The starting design is a nanobody that sits against a largely helical face of its target, a bacterial PIN domain-containing protein.

Target: MGKKYLIDSNCIIDFCNGKLPAPARELFFAIEQPVISVITQIEVLGFEIAERKEEKLLNDFISIATILPLNLPVALKTIEIKKRARIKLPDAVIAATALHVNSILLTRNVSDFKHIAGLKLQNPWDL

Starting binder: QVQLQESGGGLVQAGGSLRLSCAASGNTNSFFNMGWYRQAPGKEREFVAAIIRSGFTAYADSVKGRFTISRDNAKNTVYLQMNSLKPEDTAVYYCASGFRRYWGQGTQVTVSS

Backbone model:
């Protein structure tokens, strides 16, 4: 294992719900330690989740992930991103987090992030 | 506290089969995913197969079609059925849960030509 990933909300939900294609599932299981932004924790668990088995799977995943905070270095990078790109604040924090820890952002929504300089992106459906 | 206990390793001739078992006890949140990894001498530990609580699985390319992972949620036990074994499969096989947070002691699998 040599690549580091920051995993976004939709990828987590699709992993837990079994909706990822096989290469993407294999990538998830090959990651030594899942890493997410605190924003991603909020997005995944902040939904009203109708089914208790789905909620338990999502809670279980989040409970074993490394959760990166919105600390001052990430906030400063978020400010720079917001000055240079039209991007929603939660996505800007996620991008800043990935840049701060030099990780590939694993996301299906590559178009939302493609304008951010230096950000490495991977769509798990393109594996 | 999580404890993982592997069993089923041994010596087998190429083309043969073995079934590994891993019984887990302790903190049930970490049993969301359980899996098998292996390490040959002088090499890094590598992913073999994994399964999440709902039953979805993943396999390394090198074992697809030959190995099958399954689990018994009532017993918190994961199994690895290894068929068509090759000398390249020789390694210590480790059970893991919570992705790579908790590990068993490992069980030796040796495949002779």
């Amino acid at each position: 294992m040599g690549k580091k990933y920051l995993i976004d909300s939709n990828c987590i939900i699709d992993f837990c719900n079994g909706k990822l294609p096989a290469p993407a599932r294999e990538l998830f299981f090959a990651i030594e330690q899942p890493v997410i932004s605190v924003i991603t924790q909020i997005e995944v668990l902040g939904f009203e989740i109708a089914e208790r088995k789905e909620e338990k799977l999502l809670n279980d995943f989040i409970s074993i992930a490394t959760i990166l905070p919105l600390n001052l270095p990430v906030a400063l990078k978020t400010i720079e991103i917001k000055k240079r790109a039209r991007i929603k604040l939660p996505d800007a924090v996620i991008a800043a987090t990935a840049l701060h820890v030099n990780s590939i952002l694993l996301t299906r929504n590559v178009s939302d992030f493609k304008h951010i300089a230096g950000l490495k992106l991977q769509n798990p459906w393109d594996l | 506290q999580v404890q993982l206990q592997e069993s089923g390793g041994g010596l087998v001739q190429a083309g043969g089969s073995l079934r590994l078992s891993c019984a887990a006890s302790g903190n049930t949140n970490s049993f969301f995913n359980m899996g098998w990894y292996r390490q040959a001498p002088g090499k890094e530990r590598e992913f073999v197969a994994a399964i999440i609580r709902s039953g979805f699985t993943a396999y390394a390319d090198s074992v697809k079609g030959r190995f099958t992972i399954s689990r018994d949620n009532a017993k918190n036990t994961v199994y690895l059925q290894m068929n068509s074994l090759k000398p390249e499969d020789t390694a210590v096989y480790y059970c893991a849960s919570g992705f790579r947070r908790y590990w068993g002691q490992g069980t030796q699998v040796t495949v002779s030509s």

Numbering runs sequentially along each chain, without an antibody scheme. Binder Phe32 in CDR1, Ile52 in CDR2 and Phe99 in CDR3 surround target Phe15, while binder Phe47, Ala50 and Ala58 gather around target Phe29. All structures and binding outcomes here come from prediction, not measurement. Each round alters the parent sequence, meaning the best design so far.

Q: Binder Arg53 in CDR2 forms a salt bridge with target Asp60 but lies near the similarly charged target Lys56. Does R53Q enhance predicted affinity over the parent sequence?

A: No, predicted affinity is comparable, and the parent stays. Gln53 hydrogen-bonds to target Asp60. Relief from repulsion may offset the lost salt bridge.

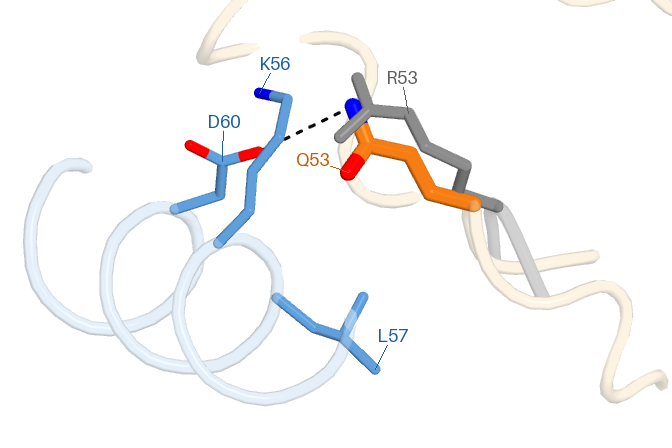
R53Q is shown with the old side chain in gray, the new one in orange, and target Lys56, Leu57 and Asp60 in blue. Only one of the repeated predictions is pictured each time, with dashes for its possible hydrogen bonds; the text counts only contacts that most of the models share.

Q: Binder Ile52 rests against target Phe15 and Phe29. Would I52P be a step backward?

A: Yes, predicted binding worsens, so Ile52 stays. The variant cannot be placed reliably. Proline probably offers less hydrophobic reach and constrains the CDR2 backbone.

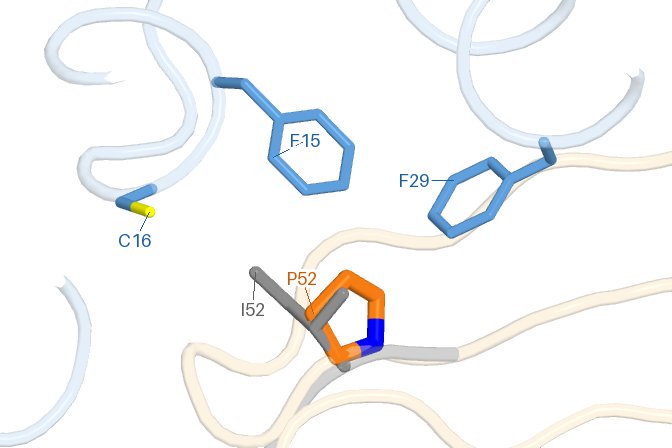
I52P is shown with target Phe15, Cys16 and Phe29.

Q: Binder Arg100 in CDR3 lies against target Glu32. Does R100Y make this a weaker binder?

A: Yes, it is predicted to be weaker and is dropped. Its pose is uncertain, but removing a positive charge beside an acidic residue is a plausible cost.

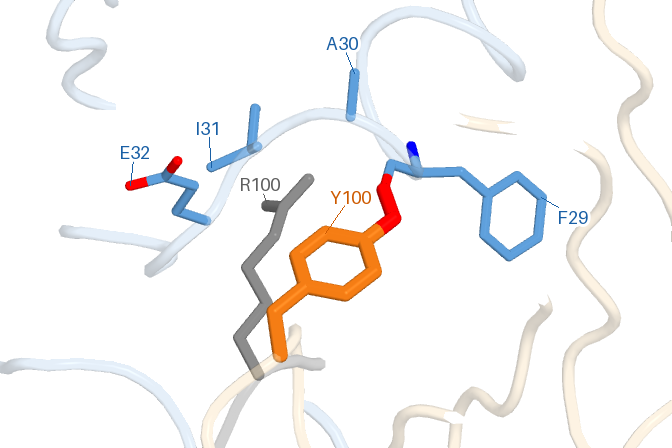
R100Y appears beside target Phe29, Ala30, Ile31 and Glu32.

Q: Binder Ser30 in CDR1 only grazes target Ile64. Is there any binding benefit from S30N?

A: Neither benefit nor harm is predicted, and the parent stands. Asn30 also just brushes target Ile64, and binder Phe32 loses contact with target Cys16. Exchanging small polar residues at this edge seems to matter little.

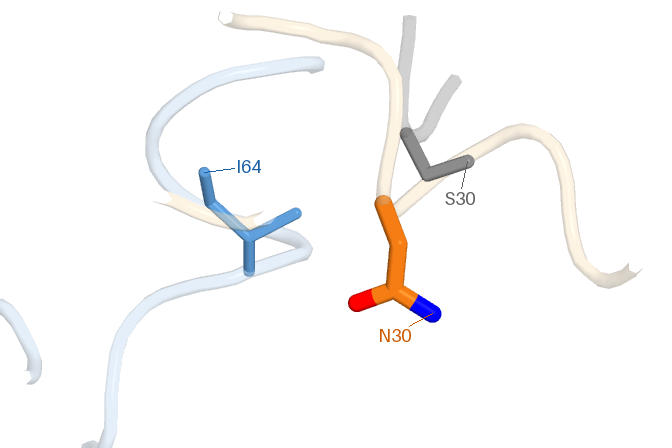
S30N is drawn with target Ile64.

Q: Binder Phe99 nestles among target Phe15, Phe28, Pro34, Phe61 and Ile64. How does the F99E variant bind compared with the parent sequence?

A: It is predicted to bind far more weakly and is discarded. No dependable pose emerges. Burying a carboxylate in this hydrophobic pocket would likely strip it of water without supplying a charged partner.

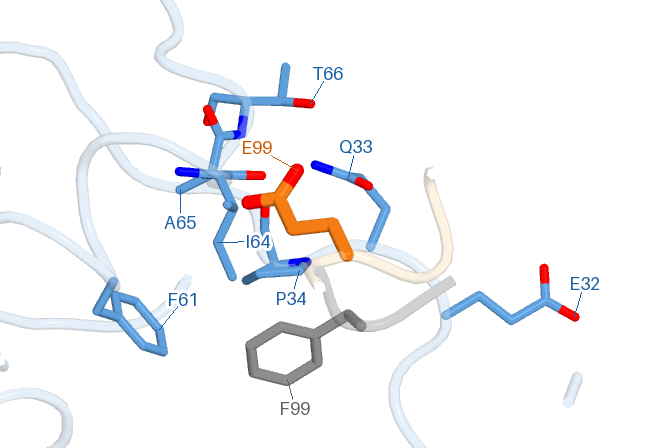
F99E is shown with target residues including Pro34, Phe61 and Ile64.

Q: Binder Phe56 in CDR2 leans on target Asn17 and Gly18. Does the F56Y variant show enhanced affinity?

A: No, computed affinity is comparable, so the parent is retained. Tyr56 meets target Gly18 and Arg25 and hydrogen-bonds to the backbone of target Leu20. That bond may merely replace one to water.

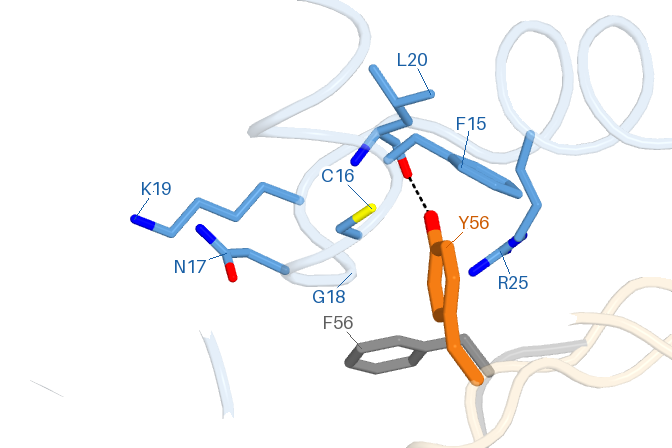
F56Y appears with target residues including Asn17, Gly18, Leu20 and Arg25.

Q: Binder Phe99 occupies the pocket lined by target Phe15, Phe28 and Phe61. Would F99M set the binder back?

A: Yes, modelled binding worsens, and Phe99 remains. The new contacts cannot be trusted. Methionine is hydrophobic but flexible, which suggests that the pocket also rewards a rigid aromatic ring.

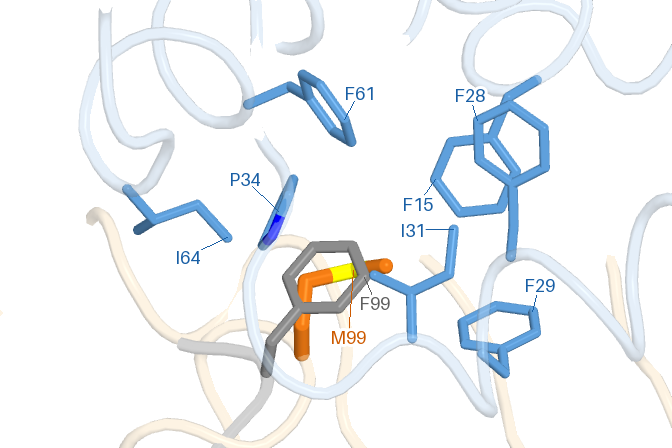
F99M is drawn with target residues including Phe15, Phe28 and Phe61.

Q: In the binder's CDR2, Ala50 contacts target Phe29, Ile51 skims it, and Arg53 pairs with target Asp60 near target Lys56. Does A50S/I51V/R53H weaken the binder?

A: Yes, the prediction is a weaker binder, and all three substitutions are dropped. Added polarity beside target Phe29 or a lost salt bridge could contribute, but the pose is unresolved and no single change can be blamed.

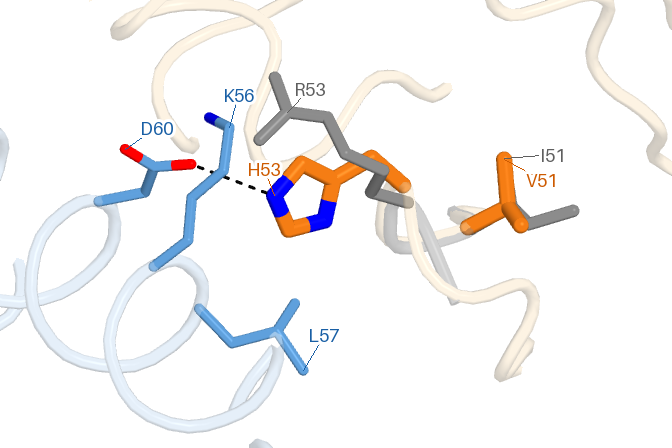
R53H and I51V are shown with target Lys56, Leu57 and Asp60.

Q: Binder Ala58 in CDR2 touches target Phe29. Does A58F bring any binding benefit?

A: No benefit and no harm are computed, so the parent is unchanged. Phe58 reaches target Phe15, Arg25 and Phe29. However, binder Ile52 leaves target Phe29, and binder Thr57 loses its backbone hydrogen bond to target Arg25, so gains and losses may cancel.

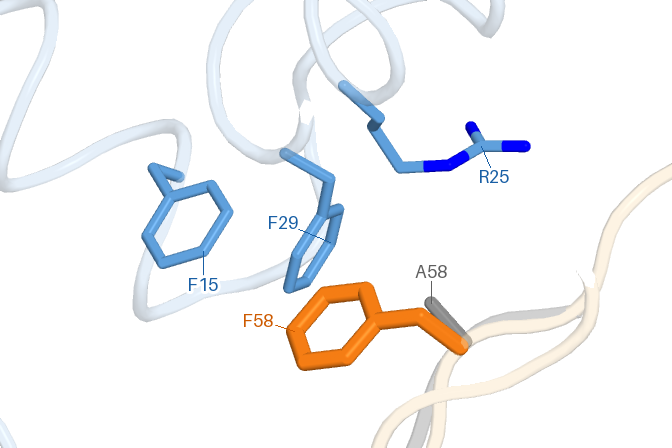
A58F appears beside target Phe15, Arg25 and Phe29.

Q: Binder Ala50 sits against target Phe29. How does A50F compare with the parent sequence?

A: It is expected to bind much more weakly, and Ala50 is kept. There is no credible placement to inspect, but a phenyl ring probably crowds a space that suits a methyl group.

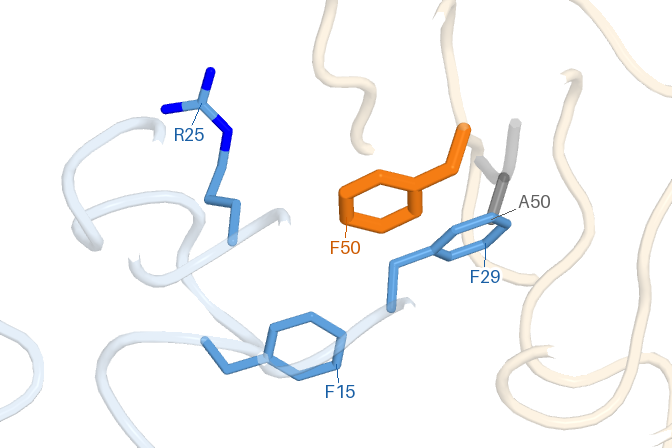
A50F is drawn with target Phe15, Arg25 and Phe29.

Q: Binder Ala50 and, marginally, Ile51 touch target Phe29. Binder Arg101 in CDR3 contacts target Ile64 and hydrogen-bonds to its backbone. Does A50I/I51L/R101S enhance affinity?

A: No, predicted affinity is greatly diminished, and the parent stays. The binding geometry is uncertain. Crowding at position 50 would agree with A50F, though losing the Arg101 contacts or altering Ile51 could also matter.

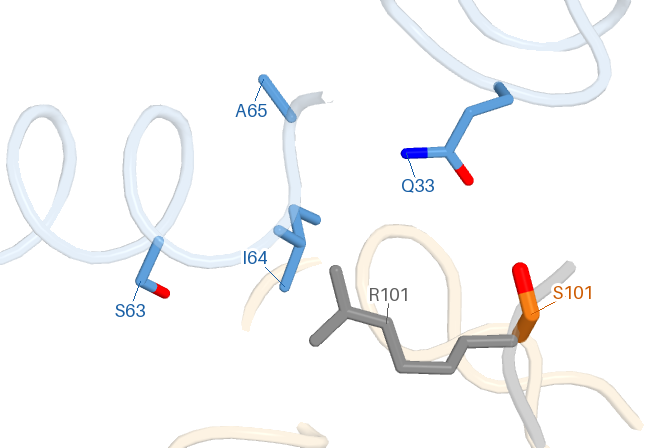
R101S is shown with target Gln33, Ser63, Ile64 and Ala65.

Q: In CDR1, binder Asn29 lightly brushes target Asp60 and Ser63, while binder Phe32 contacts target Phe15, Cys16, Leu57, Asp60 and Phe61. Would N29R/F32N be a step backward?

A: Yes, predicted binding worsens sharply, and neither substitution is kept. No reliable pose is found. Removing the ring may leave a hydrophobic patch uncovered, but that effect cannot be separated from the new arginine's.

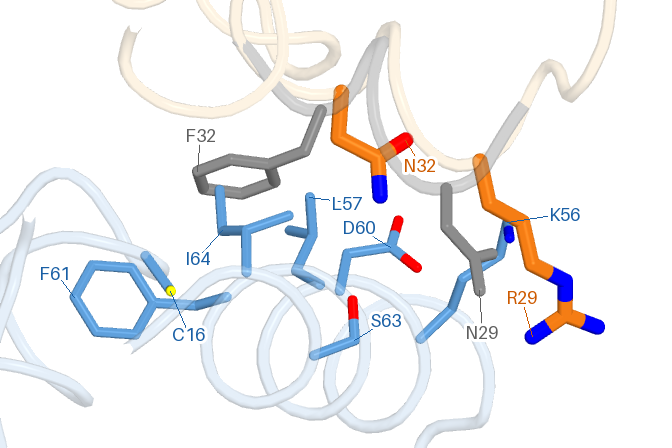
F32N and N29R appear with target residues including Leu57, Asp60, Phe61 and Ser63.

Q: Binder Ser30 grazes target Ile64, binder Ile52 contacts target Phe15 and Phe29, and binder Ala58 meets target Phe29. Does S30T/I52L/A58F make a weaker binder?

A: No, it is in fact predicted to be stronger, and it becomes the parent sequence. Thr30 settles against target Ile64, Leu52 against target Leu57, and Phe58 against target Phe15, Arg25 and Phe29. Binder Arg100 gains a hydrogen bond to the backbone of target Phe29.

In exchange, binder Phe32 leaves target Phe15 and Cys16. Target Arg25 loses its bond to binder Thr57 and now lies near the positive binder Lys64. Since A58F alone is neutral, the gain probably needs at least one of its companions.

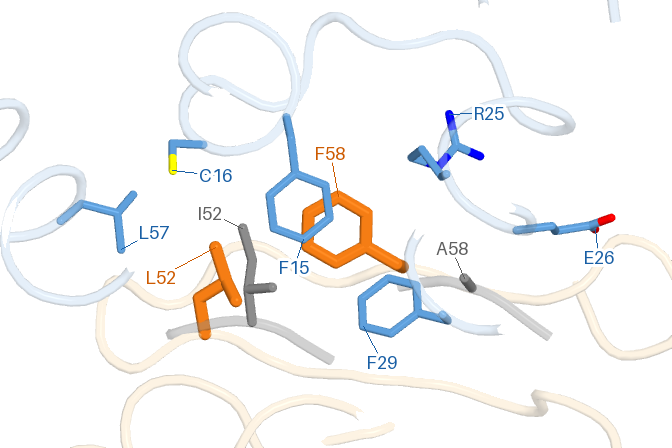
A58F and I52L are drawn with target residues including Phe15, Arg25, Phe29 and Leu57.

Q: Binder Asn33 in CDR1 now makes only glancing contact with target Phe15 and Phe29. Is there any binding benefit from N33L?

A: Yes, a large predicted benefit, and the substitution is carried forward. Leu33 presses against both rings, although binder Phe56 loses contact with target Asn17. A hydrocarbon side chain likely suits this aromatic surface better than a polar amide of similar size.

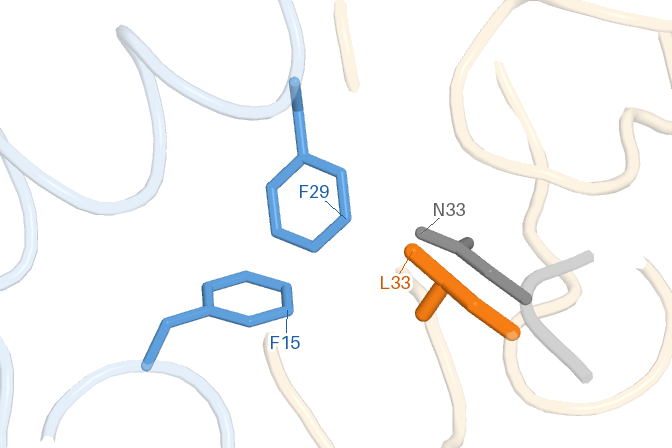
N33L is shown beside target Phe15 and Phe29.

Q: Binder Leu33 and Phe99 both contact target Phe15 and Phe29, and Phe99 also reaches target Phe28, Pro34, Phe61 and Ile64. How does L33Y/F99S bind relative to the parent sequence?

A: It binds far more weakly in the prediction and is set aside. Its placement is doubtful. Serine probably leaves the pocket unfilled, consistent with the other Phe99 replacements, while the effect of Tyr33 remains unknown.

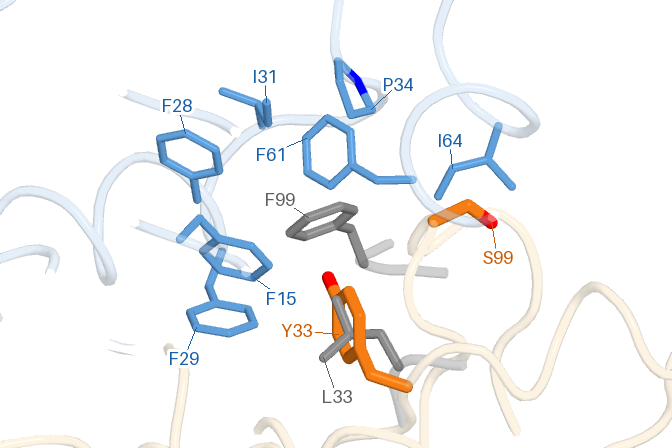
F99S and L33Y appear with target residues including Phe15, Phe28, Phe29 and Phe61.

Q: Binder Phe56 now rests only on target Gly18. Does F56T show enhanced affinity over the parent sequence?

A: Yes, predicted affinity is enhanced, and Thr56 is adopted. It scarcely reaches target Cys16 and Gly18, and binder Lys64 is no longer close to target Arg25. Shedding an underused ring or easing repulsion might help, but the local contacts do not explain the gain.

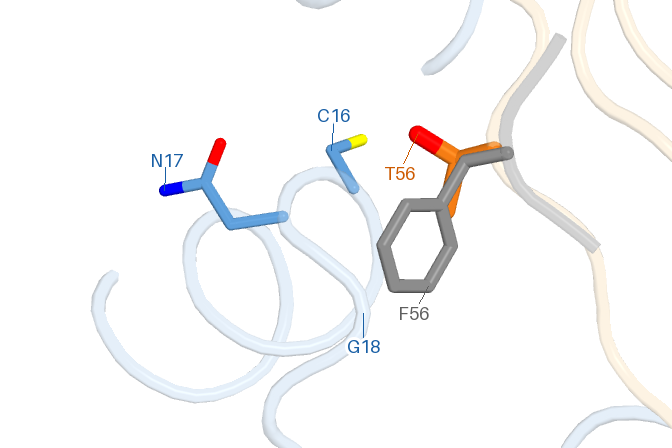
F56T is drawn with target Cys16, Asn17 and Gly18.

Q: Binder Phe32 now contacts target Leu57, Asp60, Phe61 and Ile64, while binder Leu52 meets target Cys16 and Leu57. Would F32N/L52F be a step backward?

A: No, it is a predicted step forward, and both substitutions are kept. Phe52 covers target Phe15, Leu57, Asp60 and Phe61. Binder Asn32 touches target Asp60 and hydrogen-bonds to target Ser63, which loses its bond to binder Asn29.

Binder Leu33 shifts from target Phe15 and Phe29 to target Ile64, and binder Ser54 gains contact with target Lys56 and a backbone hydrogen bond to target Asp60. The new ring seems to take over the old one's job, which may explain why F32N fares differently here than alongside N29R.

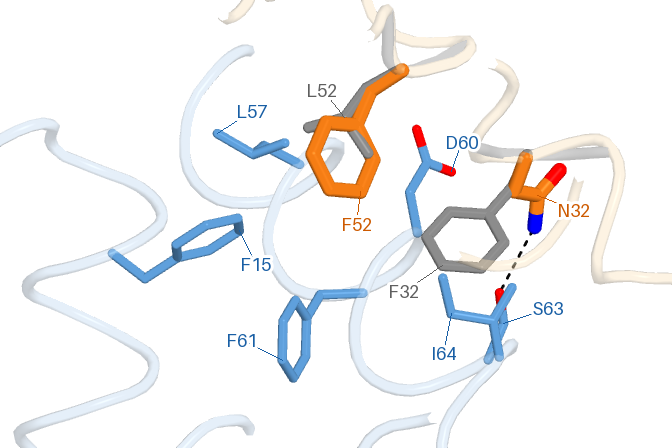
F32N and L52F are shown with target residues including Phe15, Leu57, Asp60, Phe61 and Ser63.

The best design overall carries S30T/F32N/N33L/I52F/F56T/A58F. It has a confidently modelled interface and is predicted to bind far better than the start.

Final binder: QVQLQESGGGLVQAGGSLRLSCAASGNTNTFNLMGWYRQAPGKEREFVAAIFRSGTTFYADSVKGRFTISRDNAKNTVYLQMNSLKPEDTAVYYCASGFRRYWGQGTQVTVSS

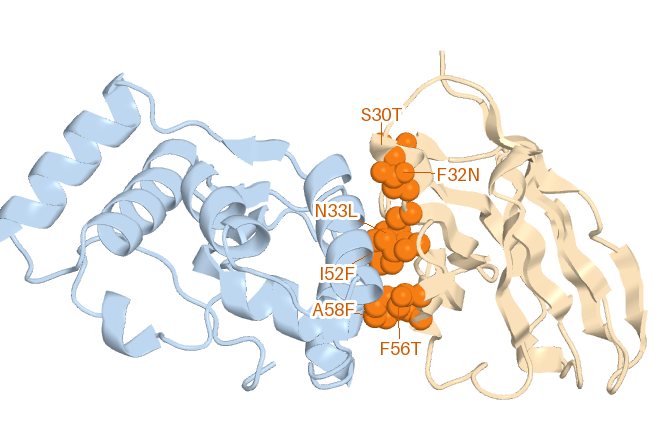
The whole final complex is shown with the target in pale blue, the binder in pale orange, and side chains that differ from the start as orange spheres.

The predictions favor hydrophobic coverage of target Phe15, Phe28, Phe29, Leu57, Phe61 and Ile64. On the binder, the clearest preferences are aromatic Phe99, aliphatic Leu33 and small Ala50. A ring over target Leu57 and Phe61 also appears useful, whether it comes from binder position 32 or 52. Binder Tyr37, Phe47 and Phe58 enclose target Phe29, though Phe58 brings no gain alone. Around this core, the predictions favor binder Arg100 beside target Glu32 and a compact threonine at binder position 56, and they tolerate the polar swaps S30N and R53Q. They argue against charge or loss of the ring at binder position 99, bulk at 50, proline at 52 and tyrosine at 100.